# Changing a minibinder against L-threonylcarbamoyladenylate synthase

A lysine on a loop of L-threonylcarbamoyladenylate synthase from Chloroflexota offered a binder several kinds of chemistry at once: a charged tip, a hydrocarbon stem and an accessible backbone. A 68-residue minibinder was modelled against the site around it. Every structure here was predicted, and every effect on binding came from calculation rather than experiment.

Target sequence: MDTETILFAAPRAMPVALALLASAQVIAAPTDTVYGVMCSYDSPTAIEHIYEAKNRPPHKALPVLIADTEQLSLLTAGQLPAQAARLVERFWPGALTVVVPARPELPAALTAGQPSIAVRMPDHERLRSLIRQAGPLAATSANLSGKPDPRTAAEVAEQLAGRIPLILADDEESDRRKVAIASTIVDLTTIPPAILRAGPLEHAVRALLEAA

Starting binder: MSSFRPLTLEERAALDRAYAEAIRAIRAEGIDDPEEIRRRLEEQGMDAEGVYWSEDENGEIVVRLIAD

This is the structural model for those sequences.
């Protein structure tokens, strides 16, 4: 298939991206860290396309990106415990990923048959604007399995051109500012919560969890 | 081409058990550094990318597989 690259700031970027997402297509887009491949969280067909585009078996749950905390209700039932609510209030948008119980109606392709789902609010304003309009997006790094994580649209194209219809691109200055540091992951499904991946927020998260 | 499908409940449970057993065995050797545990899993032929774990109150390993 043909792959088009559009600057995310261009007026046509949002309408084109929304139309593709609504049609169960996979797009690539920038985040605050690396570029991701993304689709609507509730489309099993689109989720399968992510794994096909990456040449990777779907045994791992896809993280879901949200634009605001109200979108959590689409992914997990009930309210966050007070401790978890303080975590997301302090560190979102940013380098925090939380694992929460998955709603049973979520596609099995999204959760990979696990009872939980990883959620993050990215520190990327234009991406959050897309997510507000499209709904939560299932996302993973925009590289072929075993290849480096891409920090530019050109690096995405080198690996995924012909496999996806659209690459949204940040400008060169914004791409240079990206820091490819894996987020801190906190499992909120266990009692007590557990840090699964240290990441850049480990000490601050640990201090907050211990203060409760 | 065959469509990707999620694992069955039995397949999911077997995969989680295999990871939990391997991680427990490596930790029994006195290895607690998560990055070294991931390297040891790879040496055993297991994909360690996106593999995370914690312990429940009974000391049982709970595994989470999360794409990057």
């Amino acid at each position: 298939m043909d792959t088009e690259t559009i600057l995310f700031a261009a007026p046509r970027a949002m309408p084109v991206a929304l139309a593709l997402l609504a049609s169960a297509q996979v797009i690539a887009a920038p985040t605050d860290t690396v570029y991701g491949v993304m689709c609507s969280y509730d489309s099993p067909t689109a989720i399968e396309h992510i794994y096909e585009a990456k040449n990777r078996p779907p045994h791992k749950a896809l993280p879901v990106l949200i634009a605001d905390t109200e979108q959590l209700s689409l992914l997990t039932a009930g309210q966050l415990p007070a401790q978890a609510a303080r975590l997301v209030e302090r560190f979102w948008p940013g380098a925090l990923t939380v694992v929460v119980p998955a709603r049973p109606e979520l596609p099995a392709a999204l959760t990979a048959g696990q009872p939980s789902i990883a959620v993050r609010m990215p520190d990327h304003e234009r991406l959050r604007s897309l997510i507000r309009q499209a709904g939560p997006l299932a996302a993973t790094s925009a590289n072929l399995s075993g290849k480096p994580d891409p920090r530019t649209a050109a690096e995405v194209a080198e690996q995924l051109a012909g496999r996806i219809p659209l690459i949204l691109a940040d400008d060169e200055e914004s791409d240079r500012r990206k820091v490819a540091i894996a987020s801190t992951i906190v499992d909120l499904t266990t009692i007590p919560p557990a840090i699964l991946r240290a990441g850049p927020l480990e000490h601050a998260v640990r201090a907050l969890l211990e203060a409760a | 081409m065959s469509s990707f499908r999620p694992l069955t409940l039995e397949e999911r449970a077997a995969l989680d058990r295999a990871y939990a057993e391997a991680i427990r065995a490596i930790r029994a050797e006195g290895i607690d550094d998560p990055e070294e545990i991931r390297r040891r899993l790879e040496e055993q032929g297991m994909d360690a990318e996106g593999v995370y774990w914690s312990e429940d109150e009974n000391g049982e390993i709970v595994v989470r597989l999360i794409a990057d």

That lysine, target Lys60, met binder Asp47, Glu49 and Leu65. Each trial changed the parent, meaning the best design so far, and was compared with it. All changed residues belong to the binder.

## Trial 1: Ser3Tyr, Phe4Asn, Arg12Met, Arg64Asn

Ser3 had no stable partner, Phe4 lay against target Tyr51, Glu52 and Arg56, and Arg12 hydrogen-bonded to the target backbone at His59 and Ala112. On the second strand, Arg64 paired with target Asp187 and hydrogen-bonded to Ser116 and Thr189.

The variant ranked lower. Tyr3 reached target Pro57, but Asn4 lost contact, Met12 offered only packing, and Asn64 kept just the Ser116 bond. Any of these losses could have contributed.

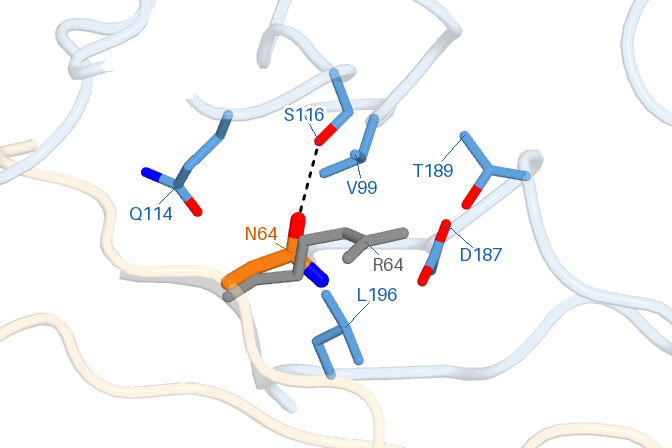
Arg64Asn near target Ser116, Asp187 and Thr189, with the old side chain gray, the new one orange and target residues blue. Dashes in these pictures mark polar contacts in a single prediction; the text counts only contacts that most of the models share.

## Trial 2: Leu7Tyr, Arg38Tyr, Asp47Glu, Ser54Ala

Leu7 rested on target His59, and Asp47 formed a salt bridge with target Lys60. Arg38 and Ser54 only grazed the surface around target Leu196.

Computed binding fell sharply. The variant could not be placed reliably on the target, so no contacts were available to explain why.

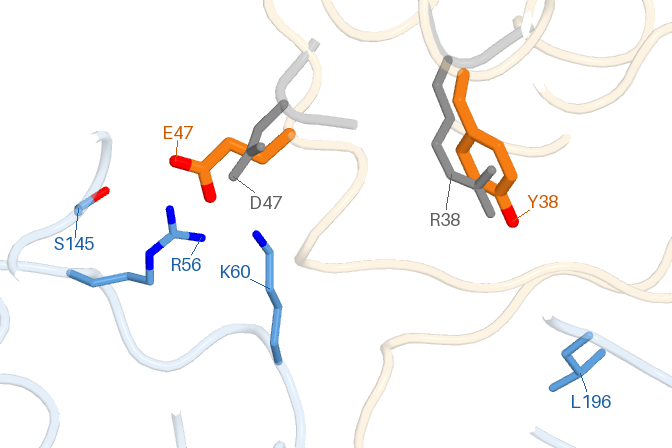
Asp47Glu and Arg38Tyr, overlaid on the parent's pose, near target Lys60 and Leu196.

## Trial 3: Met1Val, Leu7Pro, Leu9Pro, Asp33Glu

Of the replaced residues, only Leu7, in the loop before the first helix, had a steady partner, target His59.

This design was predicted to bind more tightly and became the parent. Pro7 settled against target Ala112, while the others stayed clear of the interface. Proline restricts the backbone, so Pro7 and Pro9 may have steadied the entry into the helix, though neither was tested alone.

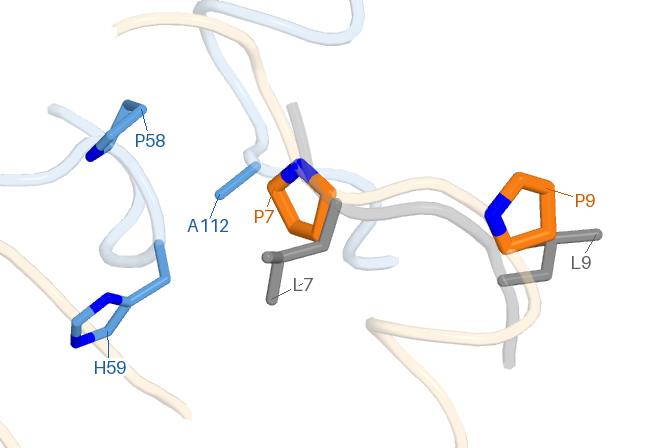
Leu7Pro and Leu9Pro with target Pro58, His59 and Ala112.

## Trial 4: Leu65His, Ile66Trp

On the second strand, Leu65 leaned on target Lys60, and Ile66 fitted against target Pro63 and Ala118.

The pair ranked far lower. His65 kept its backbone hydrogen bonds but traded Lys60 for target His59, while Trp66 spread across target Ala61, Val99, Ala118 and Ile185. The rings may have fitted this stretch less well than aliphatic side chains.

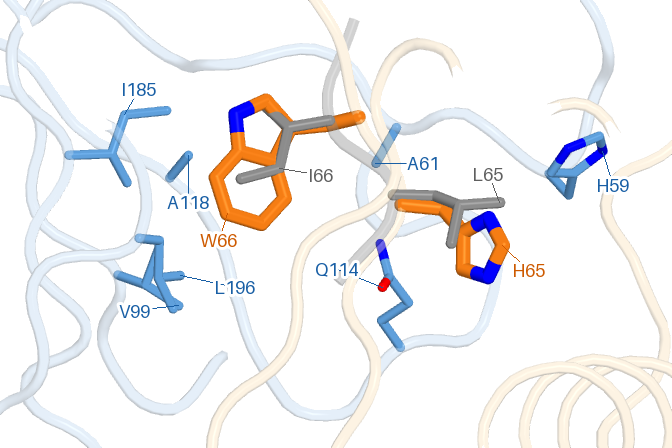
Ile66Trp and Leu65His among target His59, Ala61, Val99, Ala118 and Ile185.

## Trial 5: Ser3Glu, Phe4Ile, Pro6Lys, Arg64Thr

Ser3 brushed target Pro58, Phe4 covered the target's Tyr51 patch, and Pro6 sat on target Ala108 and Ala109. Arg64 held its polar network around target Asp187.

These changes were predicted to weaken binding. Lys6 gained a salt bridge to target Glu48, but Ile4 and Thr64 made only glancing contact. Threonine was probably too short to replace arginine, although the loop changes may also have mattered.

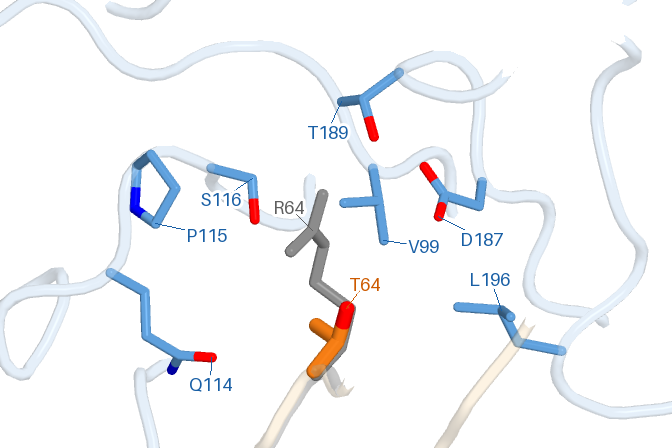
Arg64Thr facing target Ser116, Asp187, Thr189 and Leu196.

## Trial 6: Ser3Met, Arg5Phe, Pro7Tyr, Arg12Gln

Ser3 and Arg5 skimmed target Pro58, Pro7 touched target Ala112, and Arg12 reached from the first helix to the target backbone.

Computed binding went down. Phe5 found target Glu48 and Tyr7 found target His59, while Gln12 packed without the arginine's hydrogen bonds. The new aromatic contacts apparently did not repay what was lost, perhaps including the proline's rigidity.

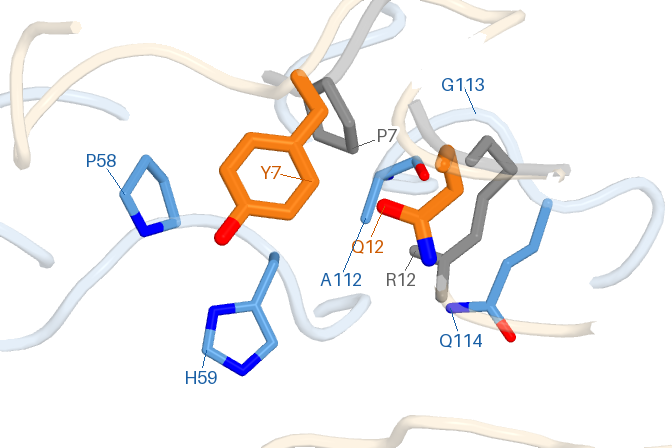
Arg12Gln and Pro7Tyr beside target His59, Ala112, Gly113 and Gln114.

## Trial 7: Phe4Ile, Ser54Ile

Phe4 contacted target Tyr51, Glu52 and Arg56. Ser54, on the first strand, lay just within reach of target Asp187, Thr190, Ala194 and Leu196.

The ranking hardly moved, and the parent was kept. Ile4 packed against target Tyr51, Glu52 and Pro58, and Ile54 against Asp187 and Thr190, while binder Arg64 left Leu196. Gains and losses may have balanced.

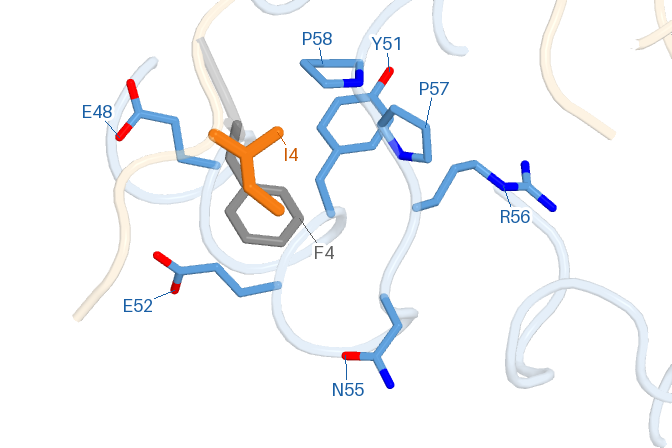
Phe4Ile with target Tyr51, Glu52, Arg56 and Pro58.

## Trial 8: Phe4Val, Pro6Tyr, Pro7Ile, Leu15Tyr

Phe4 lay by target Tyr51, the prolines covered target Ala108, Ala109 and Ala112, and Leu15 met target His59.

The variant was predicted to bind more weakly. Val4 scarcely reached the target and Tyr6 kept only Ala109, although Ile7 and Tyr15 both touched His59. A looser, more flexible N-terminal loop was one plausible cause.

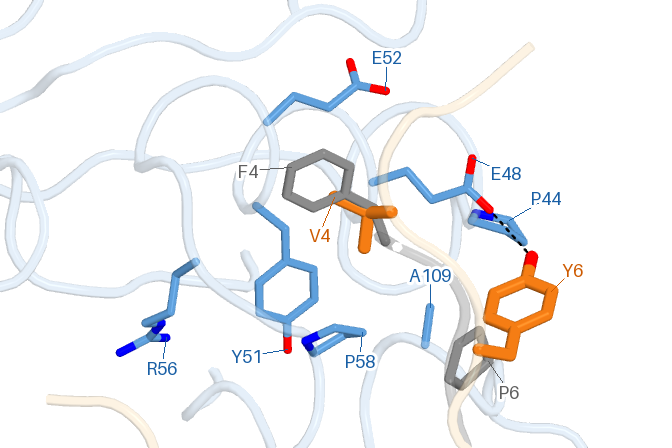
Phe4Val and Pro6Tyr near target Glu48, Tyr51 and Ala109.

## Trial 9: Phe4Ala, Arg12Tyr, Ser54Val, Asp68Ile

Phe4 and Arg12 held their contacts around target Tyr51 and Ala112, and Ser54 was marginal. The backbone of terminal Asp68 hydrogen-bonded to target Thr140 and Ser141, with its charge close to target Asp149.

This combination ranked much lower. Ile68 touched target Ile185 but lost those backbone bonds, Ala4 nearly disengaged, and Tyr12 bonded to target Gln114 instead of His59 and Ala112. Losses at both ends of the binder probably outweighed Val54's added packing.

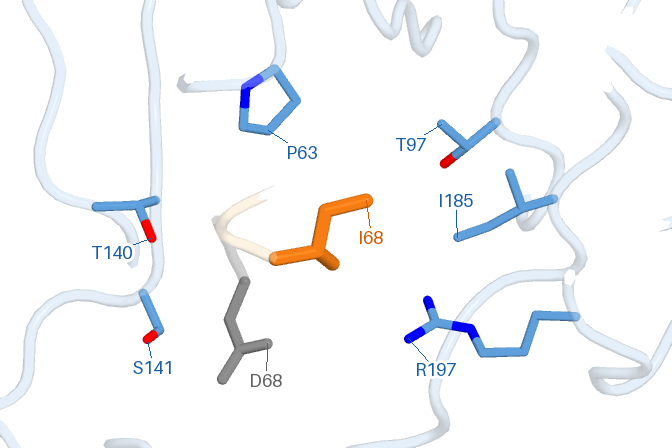
Asp68Ile with target Thr140, Ser141 and Ile185.

## Trial 10: Phe4Ser, Tyr52Phe, Ser54Ala, Asp68His

Tyr52 lay across target Ile185, Leu196 and Arg197, hydrogen-bonding to the arginine. Phe4, Ser54 and Asp68 had the parent's contacts just described.

Predicted binding weakened. His68 formed a hydrogen bond with target Asp149, but Ser4 gave up the ring's packing, and Phe52, lacking a hydroxyl, lost the Arg197 bond. Removing the like-charge pairing was apparently not enough to compensate.

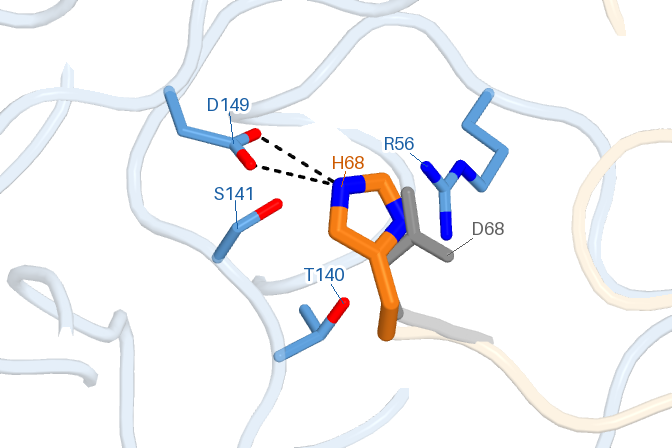
Asp68His near target Thr140, Ser141 and Asp149.

## Trial 11: Arg12Lys, Glu55Lys

Arg12 bonded to the backbone of target His59 and Ala112 and lay along Gly113 and Gln114. Glu55 lightly touched target Thr190.

The design ranked below the parent. Lys12 kept the packing without the hydrogen bonds, and Lys55 had no lasting contact. A charge held near the target without partners may have been costly, but the change at position 55 could share the blame.

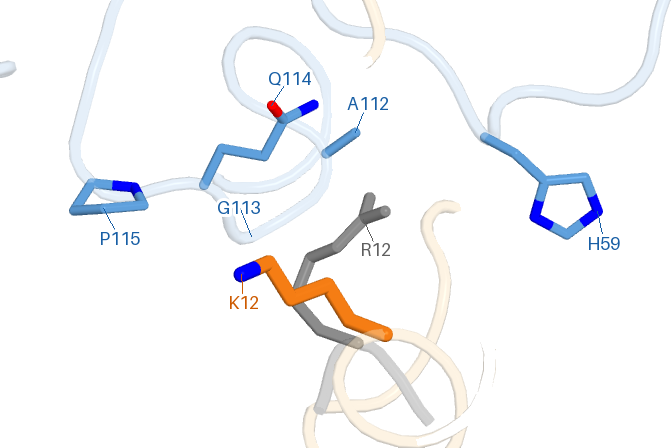
Arg12Lys beside target His59, Ala112, Gly113 and Gln114.

## Trial 12: Phe4Asp, Asp68Asn

Phe4 supplied packing around target Tyr51, while Asp68 bonded to target Thr140 and Ser141 near the like-charged Asp149.

Computed binding was essentially unchanged, so the parent stayed. Asp4 merely brushed target Pro58, whereas neutral Asn68 kept the Ser141 bond and gained one to target Arg197. Either the terminus offset the lost ring, or that ring mattered less than its contacts suggested.

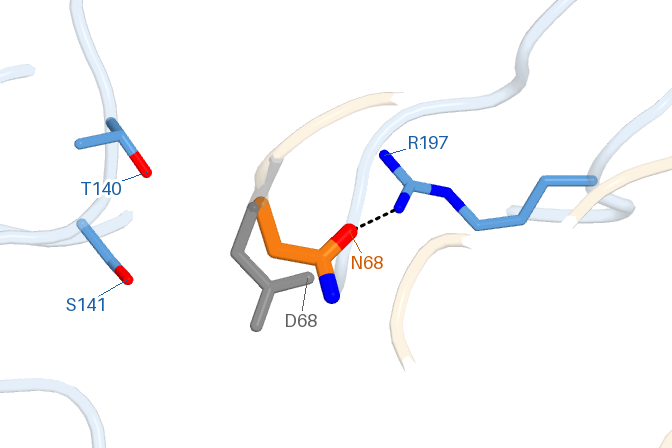
Asp68Asn with target Thr140, Ser141 and Arg197.

## Trial 13: Phe4Trp, Leu65Lys

Phe4 touched target Tyr51, Glu52 and Arg56, and Leu65 lay alongside target Lys60.

The variant was predicted to bind far more weakly. Trp4 contacted target Tyr51 and Pro57, and Lys65 retained all of leucine's partners, so contacts alone explained little. Placing a positive charge beside Lys60 was a possible penalty.

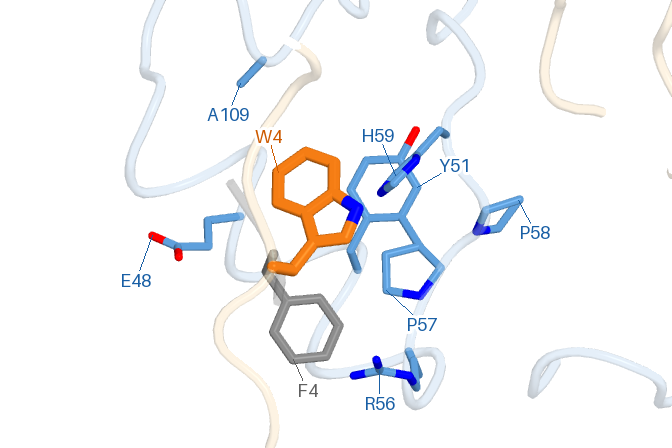
Phe4Trp among target Tyr51, Arg56 and Pro57.

## Trial 14: Leu15Val, Ser54Asp

Leu15 extended from the first helix to target His59, and Ser54 sat at the fringe of target Asp187.

Computed binding dropped. The shorter Val15 hardly reached His59. Asp54 touched target Leu196 but brought its negative charge near Asp187, and binder Arg64 lost some packing. Both repulsion and poorer fit could have played a part.

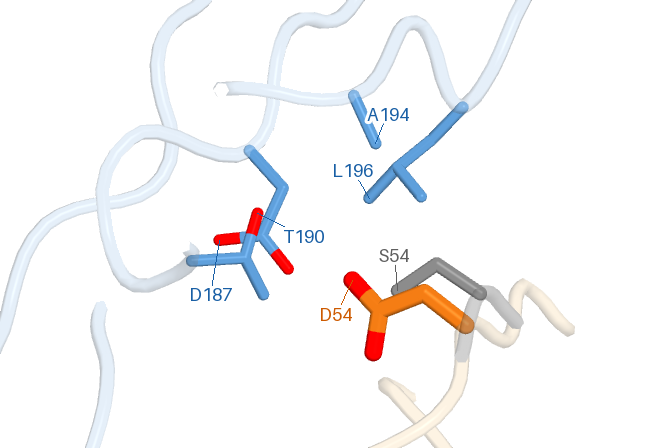
Ser54Asp facing target Asp187, Thr190, Ala194 and Leu196.

## Trial 15: Ser3Gly, Arg5Leu

Both old residues made only passing contact with target Pro58.

The variant ranked about level with the parent and was not carried forward. Gly3 had no steady partner, and Leu5 still only grazed Pro58, suggesting that these side chains contributed little.

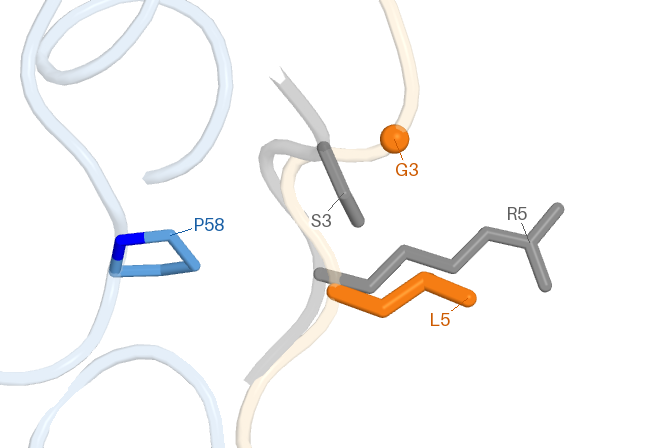
Arg5Leu and Ser3Gly near target Pro58.

## Trial 16: Glu49Thr, Trp53Phe, Leu65Pro, Ala67Val

Glu49 made a backbone hydrogen bond to target Lys60, and Trp53 skimmed target Leu196. Leu65 and Ala67 both paired their backbones with that of target Ala61.

These changes were predicted to weaken binding greatly. All those hydrogen bonds disappeared, leaving Pro65 against target Gln114 and Val67 against target Arg56 and Lys60. Proline has no amide hydrogen to donate, so it may well have disrupted the pairing, though it was not tested separately.

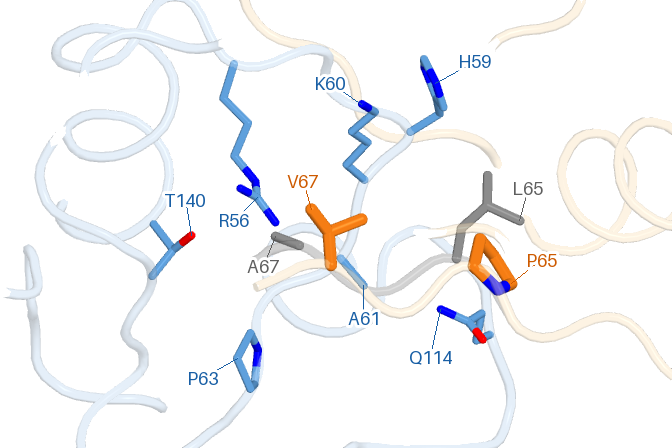
Ala67Val and Leu65Pro with target Arg56, Lys60, Ala61 and Gln114.

## Trial 17: Arg12Ala, Asp16Met

Arg12 hydrogen-bonded to target His59 and Ala112 and packed along Gly113 and Gln114. Asp16, a helical turn away, had no stable target contact.

Computed binding went up, making this the new parent. Ala12 sat against Gly113, Met16 took over Gln114, and binder Phe4 shifted toward target Glu48, Pro58 and Ala109. Nonpolar packing may have more than replaced the hydrogen bonds, since charged groups are costly to strip of water. Neither change could be credited alone.

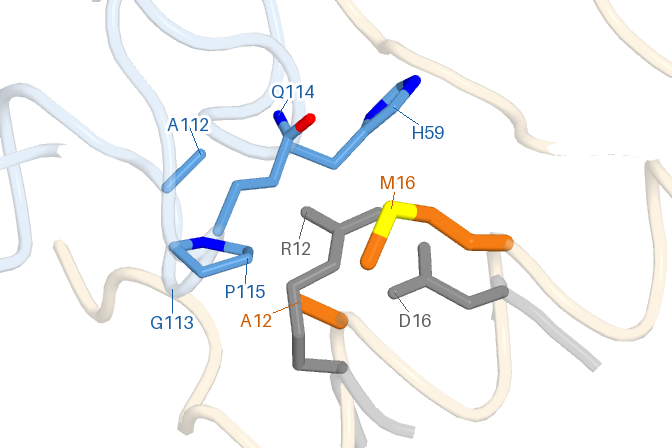
Arg12Ala and Asp16Met beside target His59, Ala112, Gly113 and Gln114.

## Trial 18: Ala12Pro, Ala67Lys

Ala12 touched target Gly113, while Ala67 paired with target Ala61 and rested on Leu62.

The result ranked far below the parent. Lys67 kept the backbone pairing but approached the positive target Arg56. Pro12 still met Gly113, yet binder Pro6 and Pro7 lost packing contacts. Charge repulsion and a distorted first helix were both plausible causes.

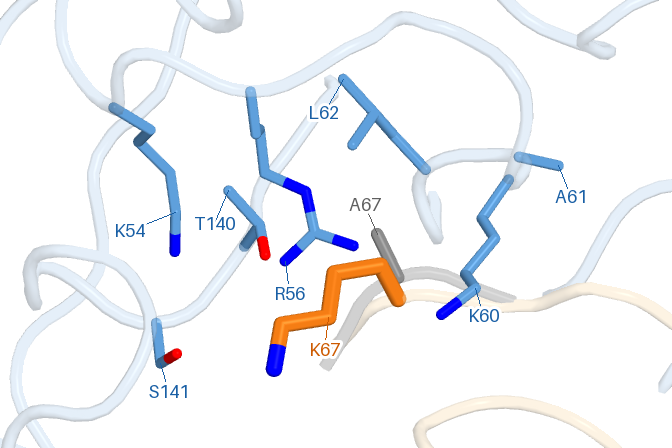
Ala67Lys among target Arg56, Lys60, Ala61 and Thr140.

## The final design

The best design came from trial 17 and ranked far higher than the start. It carried Met1Val, Leu7Pro, Leu9Pro, Arg12Ala, Asp16Met and Asp33Glu.

Final binder: VSSFRPPTPEEAAALMRAYAEAIRAIRAEGIDEPEEIRRRLEEQGMDAEGVYWSEDENGEIVVRLIAD

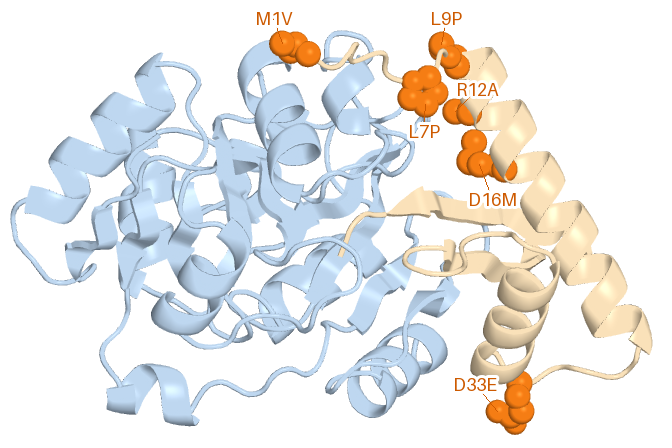
The final complex, with the target pale blue, the binder pale orange and side chains that differ from the start as orange spheres.

## What the predictions favored

The core of the modelled interface was binder positions 64 to 68, whose backbone bonded to target Ala61, Gln114, Thr140 and Ser141. The predictions favored keeping arginine at 64 for target Asp187, Ser116 and Thr189, aliphatic residues at 65 and 66, and a small alanine at 67. Around this core, the best design retained Asp47 against target Lys60 and Tyr52 against target Arg197.

Along target His59 and Ala108 to Gln114, nonpolar binder residues fared best: prolines at 6 and 7, leucine at 15, and alanine at 12 together with methionine at 16. Binder positions 3, 4, 5 and 68 tolerated some substitutions.

Because changes always came in groups, the things to avoid remained inferences. The predictions disfavored designs with rings at binder positions 65 and 66, proline at 12 or 65, positive charge at 65 or 67 near target Lys60 and Arg56, or negative charge at 54 beside target Asp187.